Notebook: minibinder variants against an NTF2 family protein

Target, a nuclear transport factor 2 family protein from a Deltaproteobacteria bacterium (possibly one domain of it): MTPHPMLHEADVRAASAAWAEAIQRRDVAAAEQLLGAEYSLMAQGLGEMPRAQWLAGLPNYIVHSYEFTDVRVNIYGETAVVRGRYTQSATAFGVDRSGAMLVTDVWVRRDGRWQVVARHTSPL
Starting binder, a 66-residue minibinder: SEELVNYVLPIRAFVIQVLTDGSKISKEELYQKILKEIEKGFKEKGGSPDDEEEVKRELKEIMKNV

Predicted starting complex, target first:
């Protein structure tokens, strides 16, 4: 008997943390490893930004500091939903993007690893 | 090219987001900030002058239409 649901949550939390670190480092190669092929970002005013555009914009988005709080993970087999409050000090193209937002991320497990396939943010 | 489209479209999305989210930046100031970062990026990467001019042309068009 090999129960693994707690291992899925731990792995998703680790992947989510690695993704936040890759974003702060503006590490395109690391982010590529974490993004599913169908990844998109939806945010107020942005509409839906697909994976290729998100990756191309990453070098211009400078996260000076960030914090995730109230992080909750729900596992549904090979799918996970990660929710939390994200607060950052950030600059993009010299414009201040600091603030707080609610974040919902959908992760799927494929090829032995967790990949993020959607992020939705809502400003606070 | 596909690379240029993928570079320009997130700039367009960003411009629209900034101008509609209550930020107190003028269109001219936003244009100048983005232009400066485009020029800096091409200088640092040694990118094609033709590509840089196309991106700058697209930025001007974005700013005219927002």
């Amino acid at each position: 008997m090999t129960p693994h649901p707690m291992l899925h949550e731990a792995d998703v939390r680790a992947a989510s943390a690695a993704w936040a670190e890759a974003i702060q480092r503006r590490d395109v190669a690391a982010a590529e490893q974490l993004l599913g092929a169908e990844y998109s970002l939806m945010a107020q005013g942005l509409g839906e930004m697909p994976r290729a555009q998100w990756l191309a914009g990453l070098p211009n988005y400078i996260v000076h500091s960030y914090e995730f709080t109230d992080v909750r993970v729900n596992i549904y087999g090979e799918t996970a939903v990660v929710r939390g409050r994200y607060t950052q000090s950030a600059t993009a193209f010299g414009v201040d993007r600091s603030g707080a937002m609610l974040v919902t991320d959908v992760w799927v497990r494929r090829d032995g690893r967790w990949q993020v396939v959607a992020r939705h943010t809502s400003p606070l | 090219s596909e690379e240029l489209v993928n570079y320009v479209l997130p700039i367009r999305a960003f411009v629209i987001q900034v101008l509609t989210d209550g930020s107190k930046i003028s269109k001219e100031e936003l244009y100048q900030k983005i232009l400066k970062e485009i020029e800096k990026g091409f200088k640092e990467k040694g990118g094609s002058p033709d590509d840089e001019e196309e991106v700058k042309r697209e930025l001007k068009e974005i700013m005219k239409n927002v």

Nothing here was measured at a bench: a structure prediction model supplied the complexes, and its interface score was used to call every effect. Each variant was compared with the parent sequence, meaning the best design so far.

The site on the target combined a helical face (A52, Q53, A56, G57, P59, N60), strand residues (A43, L46 to P50, A92) and loop residues (Q44, G45, F93, G94, V95, R97). In the starting model, helix 1 of the binder covered most of it. N6, L9 and P10 met the target's helix and M49, while I11 and F14 lay against F93. Q17 hydrogen-bonded to the backbone of Q44 and to R97, V18 touched V95, and D21 formed a salt bridge with R97. From helix 2, K33 hydrogen-bonded to the backbone of G94, and I34 and E37 rested on F93.

1. In silico, the swap I34Y should lower affinity for the target by a wide margin. I34 sat in helix 2 with its nonpolar side chain against the target's F93. The model could not place Y34 reliably, so its contacts can't be read. The larger, partly polar tyrosine may simply have been too big for the space isoleucine filled. I34 was kept.

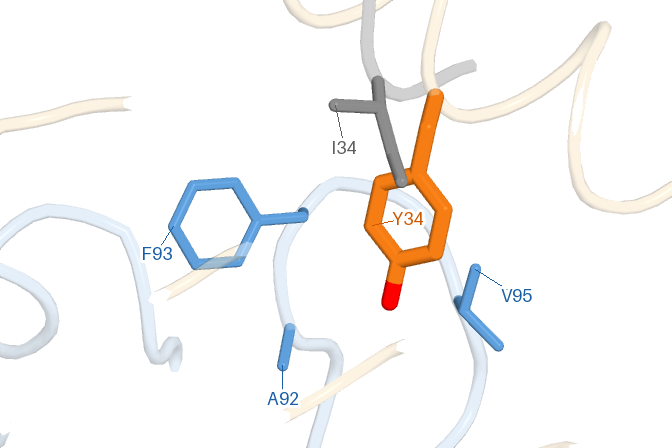
Close-up of I34Y, with the old side chain in gray, the new one in orange and target residues A92, F93 and V95 in blue. Dashes in these pictures mark polar contacts in a single prediction; the description keeps to bonds found in a majority of the models.

2. log: mut=Y7R vs ref=the parent sequence -> equivalent (predicted). Y7, near the start of helix 1, made only slight contact with the target's A56 and N60, and R7 held no lasting contact at all. With so little resting on this side chain, there was probably little to lose. The swap was not carried forward.

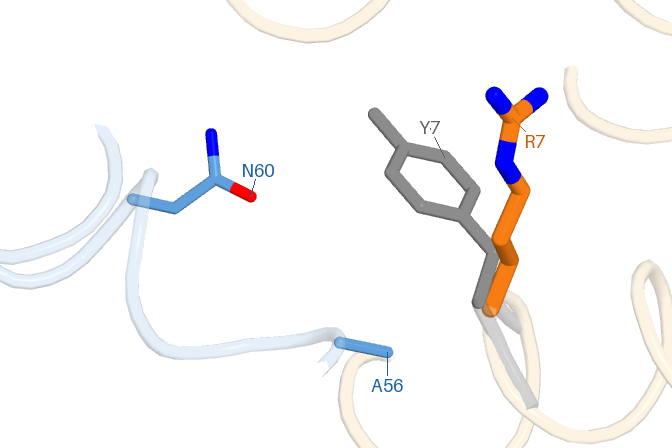
Close-up of Y7R beside target residues A56 and N60.

3. F14I, within the binding region of the binder, was predicted to disfavor binding to the target. F14, in the middle of helix 1, spanned the target's A92, F93, V95 and R97. I14 kept A92 and V95 and reached Y61, but lost F93 and R97. Nearby, Q17 gave up its bond to the backbone of Q44, and P10 traded M49 and Q53 for A56 and F93. The smaller, non-aromatic side chain likely covered this patch less well. F14 stayed.

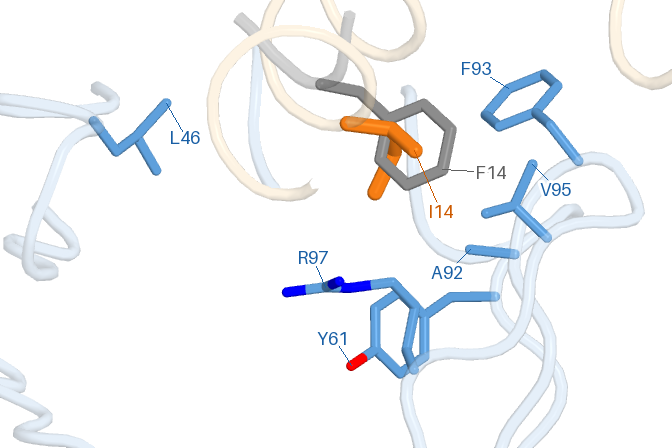
Close-up of F14I with target residues L46, Y61, A92, F93, V95 and R97.

4. The model suggested that A13V leaves affinity for the target much lower than before. A13, in helix 1, lightly grazed the target's G45, L46 and M49. V13 made firmer contact with L46 and M49, yet P10 lost M49 and Q17 lost its bond to the backbone of Q44. The added bulk may have disturbed these neighbors, though the contacts don't account for so large a drop. The parent sequence kept A13.

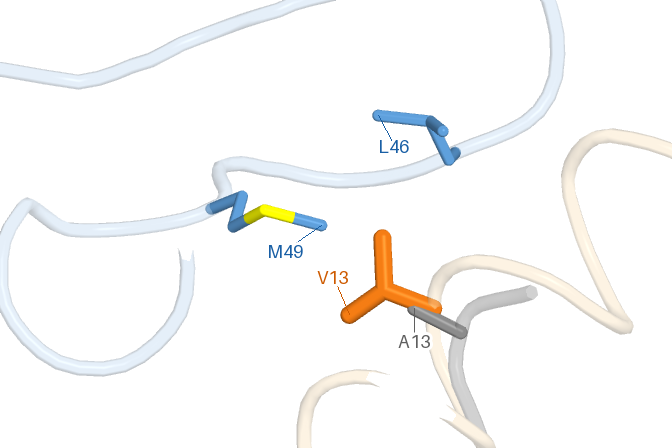
Close-up of A13V with target residues L46 and M49.

5. The way I see it, K33V is a loss for binding, as predicted. K33, in helix 2, hydrogen-bonded through its side chain to the backbone of the target's G94. V33 still touched G94 but had no polar group with which to make that bond, which is the likeliest reason for the fall. K33 was retained.

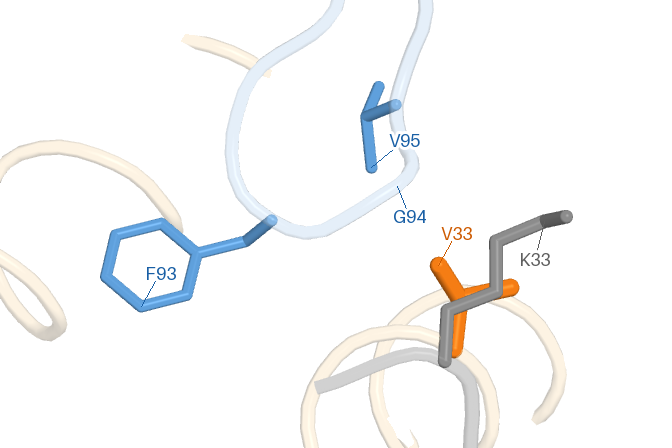
Close-up of K33V with target residues F93, G94 and V95.

6. In silico, Q17M should lower affinity for the target, and by a large step. Q17, in helix 1, had bonded to the backbone of Q44 and to R97 while lying against G45 and L46. M17 only brushed L46 and R97. P10 also lost M49 and V18 lost V95, while K33 gained V95 and E37 gained G94. Methionine's side chain can't replace glutamine's amide hydrogen bonds, a probable cause of the drop. Q17 remained.

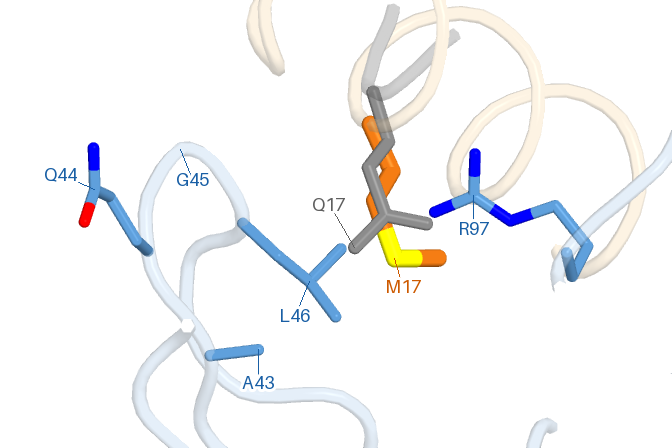
Close-up of Q17M with target residues A43, Q44, G45, L46 and R97.

7. log: mut=V18Q vs ref=the parent sequence -> worse (predicted). V18, toward the end of helix 1, rested on the target's V95. Q18 hydrogen-bonded to R97 instead, and P10 lost M49. R97 already had polar partners in Q17 and D21, so another may not have repaid the lost nonpolar contact. V18 was kept.

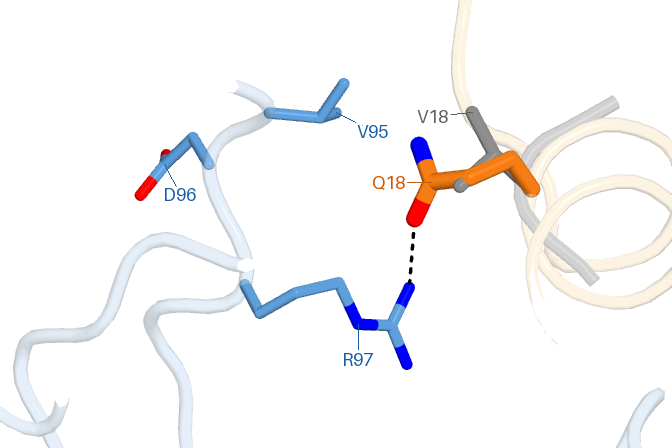
Close-up of V18Q with target residues V95, D96 and R97.

8. Q17N, within the binding region of the binder, was predicted to disfavor binding to the target. N17 preserved both side-chain hydrogen bonds, to the backbone of Q44 and to R97, but no longer lay against G45 and L46. K33 gained V95 and P10 lost M49. Asparagine has the same amide on a shorter side chain, so the missing reach probably mattered. Glutamine stayed at 17.

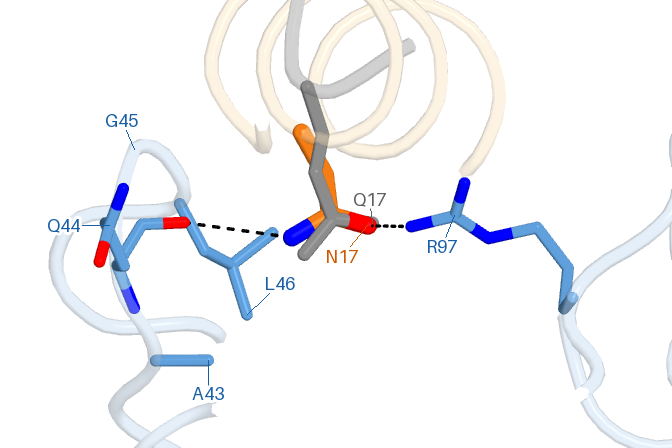
Close-up of Q17N with target residues A43, Q44, G45, L46 and R97.

9. The model suggested that I16M leaves affinity for the target higher than before. Residue 16, in helix 1, only skimmed the target's G45, with isoleucine and methionine alike. The changes lay elsewhere: the backbone of Q17 now bonded to the backbone of G45, and K33 reached V95. Whether those shifts caused the gain is uncertain. I16M was carried into the parent sequence.

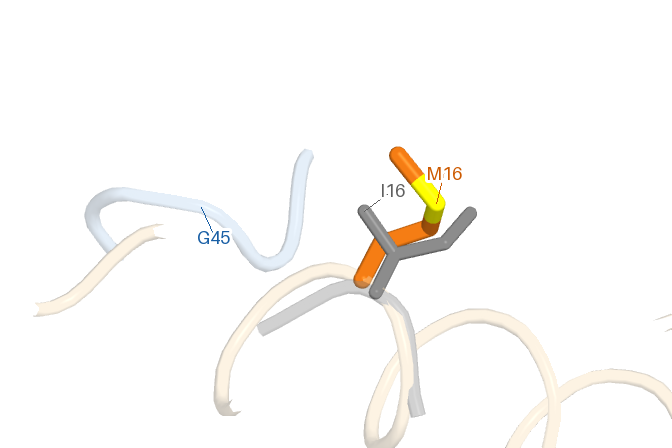
Close-up of I16M beside target residue G45.

10. The way I see it, I25M is a loss for binding, again only as predicted. I25, in the loop between the helices, lightly touched the target's V95, and M25 pressed against it more fully. Meanwhile the backbone bond between Q17 and G45 disappeared. That loss may have contributed, but the contacts don't settle the matter. I25 was kept.

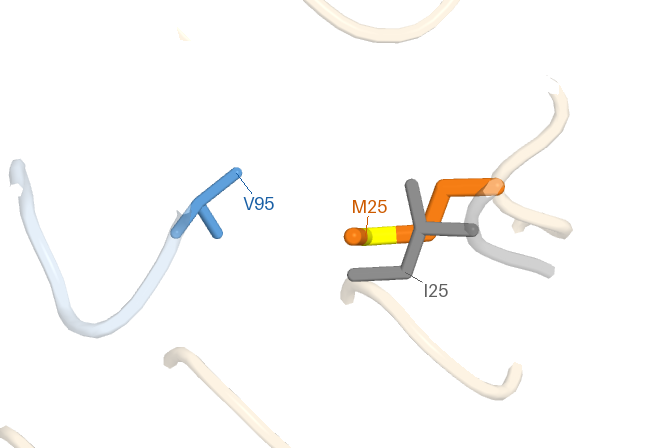
Close-up of I25M with target residue V95.

11. In silico, L9T should lower affinity for the target. L9, in helix 1, lay against the target's Q53, and so did T9. Around it, P10 exchanged Q53 for A56 and G57, A13 lost L46, and Q17 lost its bond to the backbone of Q44, while T20 gained one to the backbone of G45. Threonine is smaller and more polar than leucine, which may have weakened the packing here. L9 stayed.

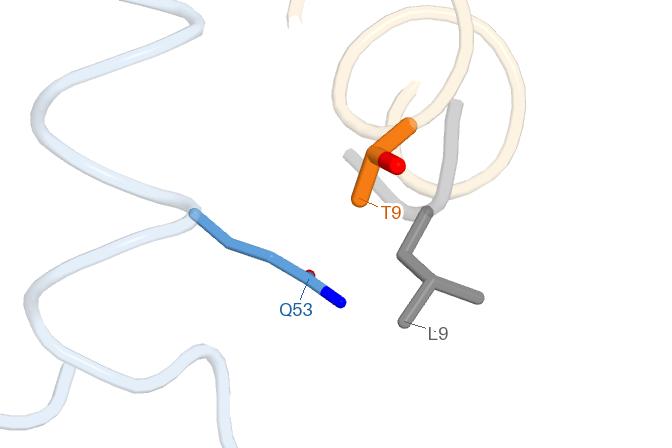
Close-up of L9T with target residue Q53.

12. log: mut=A13R vs ref=the parent sequence -> better (predicted). A13 had touched only L46 of the target. R13 contacted L46 and M49, and its side chain hydrogen-bonded to the backbone of L46 and E48 and to Q53. A long, charged side chain could likely use the polar groups here, which neither alanine nor valine can do. The parent sequence now held M16 and R13.

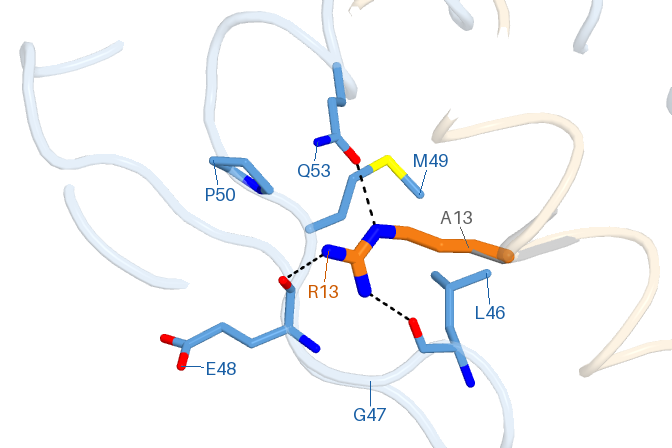
Close-up of A13R with target residues L46, G47, E48, M49, P50 and Q53.

13. P10F, within the binding region of the binder, was predicted to favor binding to the target. P10, in helix 1, had touched M49 and Q53. F10 kept both and added G57 and F93. N6 also gained Q53, and Y7 now lay against A56 and hydrogen-bonded to N60. The larger aromatic surface probably helped, as may the removal of a proline, a residue that suits the middle of a helix poorly. F10 joined M16 and R13 in the parent sequence.

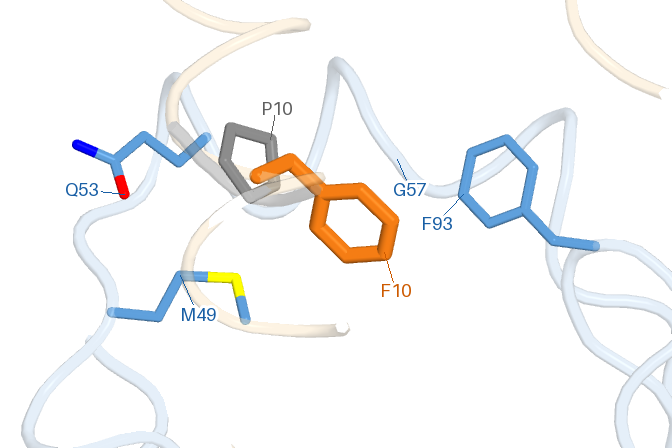
Close-up of P10F with target residues M49, Q53, G57 and F93.

14. The model suggested that F10T leaves affinity for the target where it was. T10 gave up the contacts with M49, Q53, G57 and F93 for a side-chain hydrogen bond to the backbone of Q53, and Y7 lost A56. That bond may have offset the lost packing. The parent sequence kept F10.

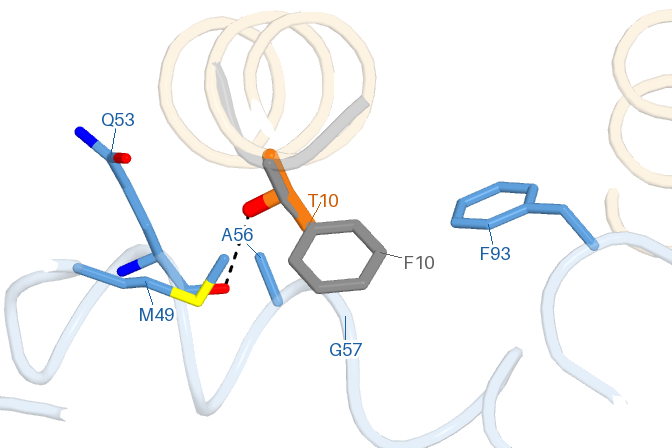
Close-up of F10T with target residues M49, Q53, A56, G57 and F93.

15. The way I see it, E37A is a non-event for binding, by prediction. E37, in helix 2, rested on the target's F93, and A37 did too. Neither the charge nor the extra length of glutamate seemed to be needed. E37 stayed.

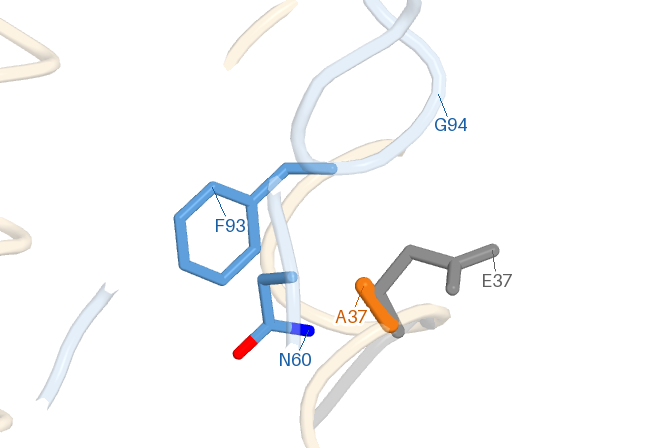
Close-up of E37A with target residues N60, F93 and G94.

16. In silico, M16I should not alter affinity for the target. This swap restored the starting residue, now alongside F10 and R13. I16 still only skimmed G45, and the backbone bond between Q17 and G45 was lost, apparently at no cost. Methionine's earlier advantage therefore seemed to depend on the rest of the sequence. M16 was kept.

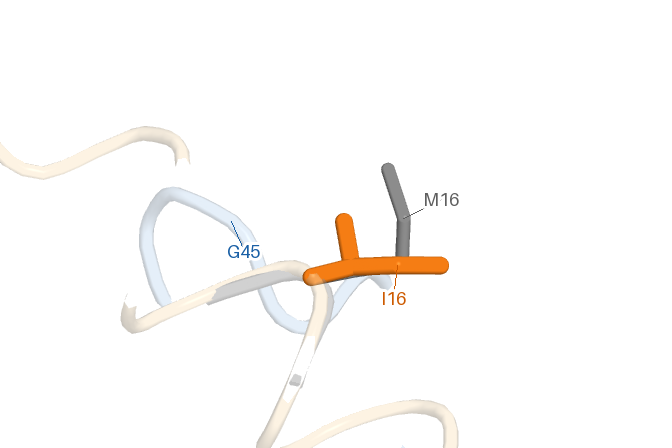
Close-up of M16I beside target residue G45.

The best design overall carried P10F, A13R and I16M, and was predicted to bind far better than the starting one: SEELVNYVLFIRRFVMQVLTDGSKISKEELYQKILKEIEKGFKEKGGSPDDEEEVKRELKEIMKNV

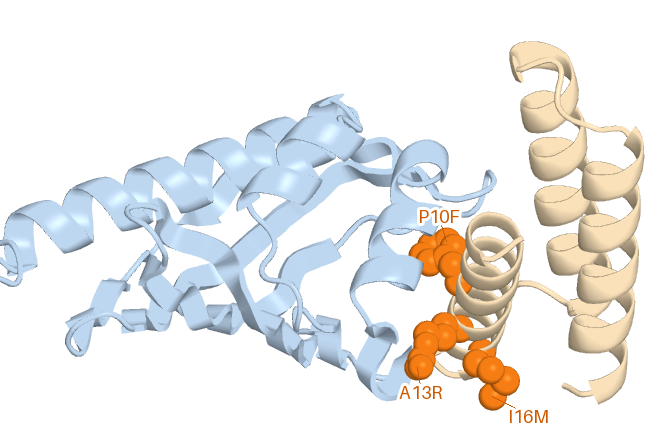
The whole final complex, with the target in pale blue, the binder in pale orange and the side chains that differ from the start as orange spheres.

What this target wants from a binder, as far as the predictions go, is a first helix that mixes nonpolar and polar side chains. They favor phenylalanine at 14, across A92, F93, V95 and R97, and nonpolar residues at 9 and 18, facing Q53 and V95. Position 17 calls for glutamine, with both its amide and its length: methionine lacked the first and asparagine the second. At 13, arginine suits the polar backbone around L46 and E48, whereas valine was predicted to do serious harm.

Position 10 is more open. Phenylalanine outscored proline but only matched threonine, so leaving proline behind may matter as much as what replaces it. In helix 2, the predictions favor lysine at 33, for the backbone of G94, and isoleucine rather than tyrosine at 34, beside F93. Position 37 tolerated alanine, and position 7 tolerated arginine, although that was tried before Y7 gained its contacts with A56 and N60. Methionine at 16 helped early and made no difference later, so it is a weak rule. Isoleucine at 25 was preferred to methionine for reasons the contacts leave unclear.

The things to avoid are extra bulk at 34, lost hydrogen bonds at 17 and 33, and a polar side chain in place of the valine facing V95.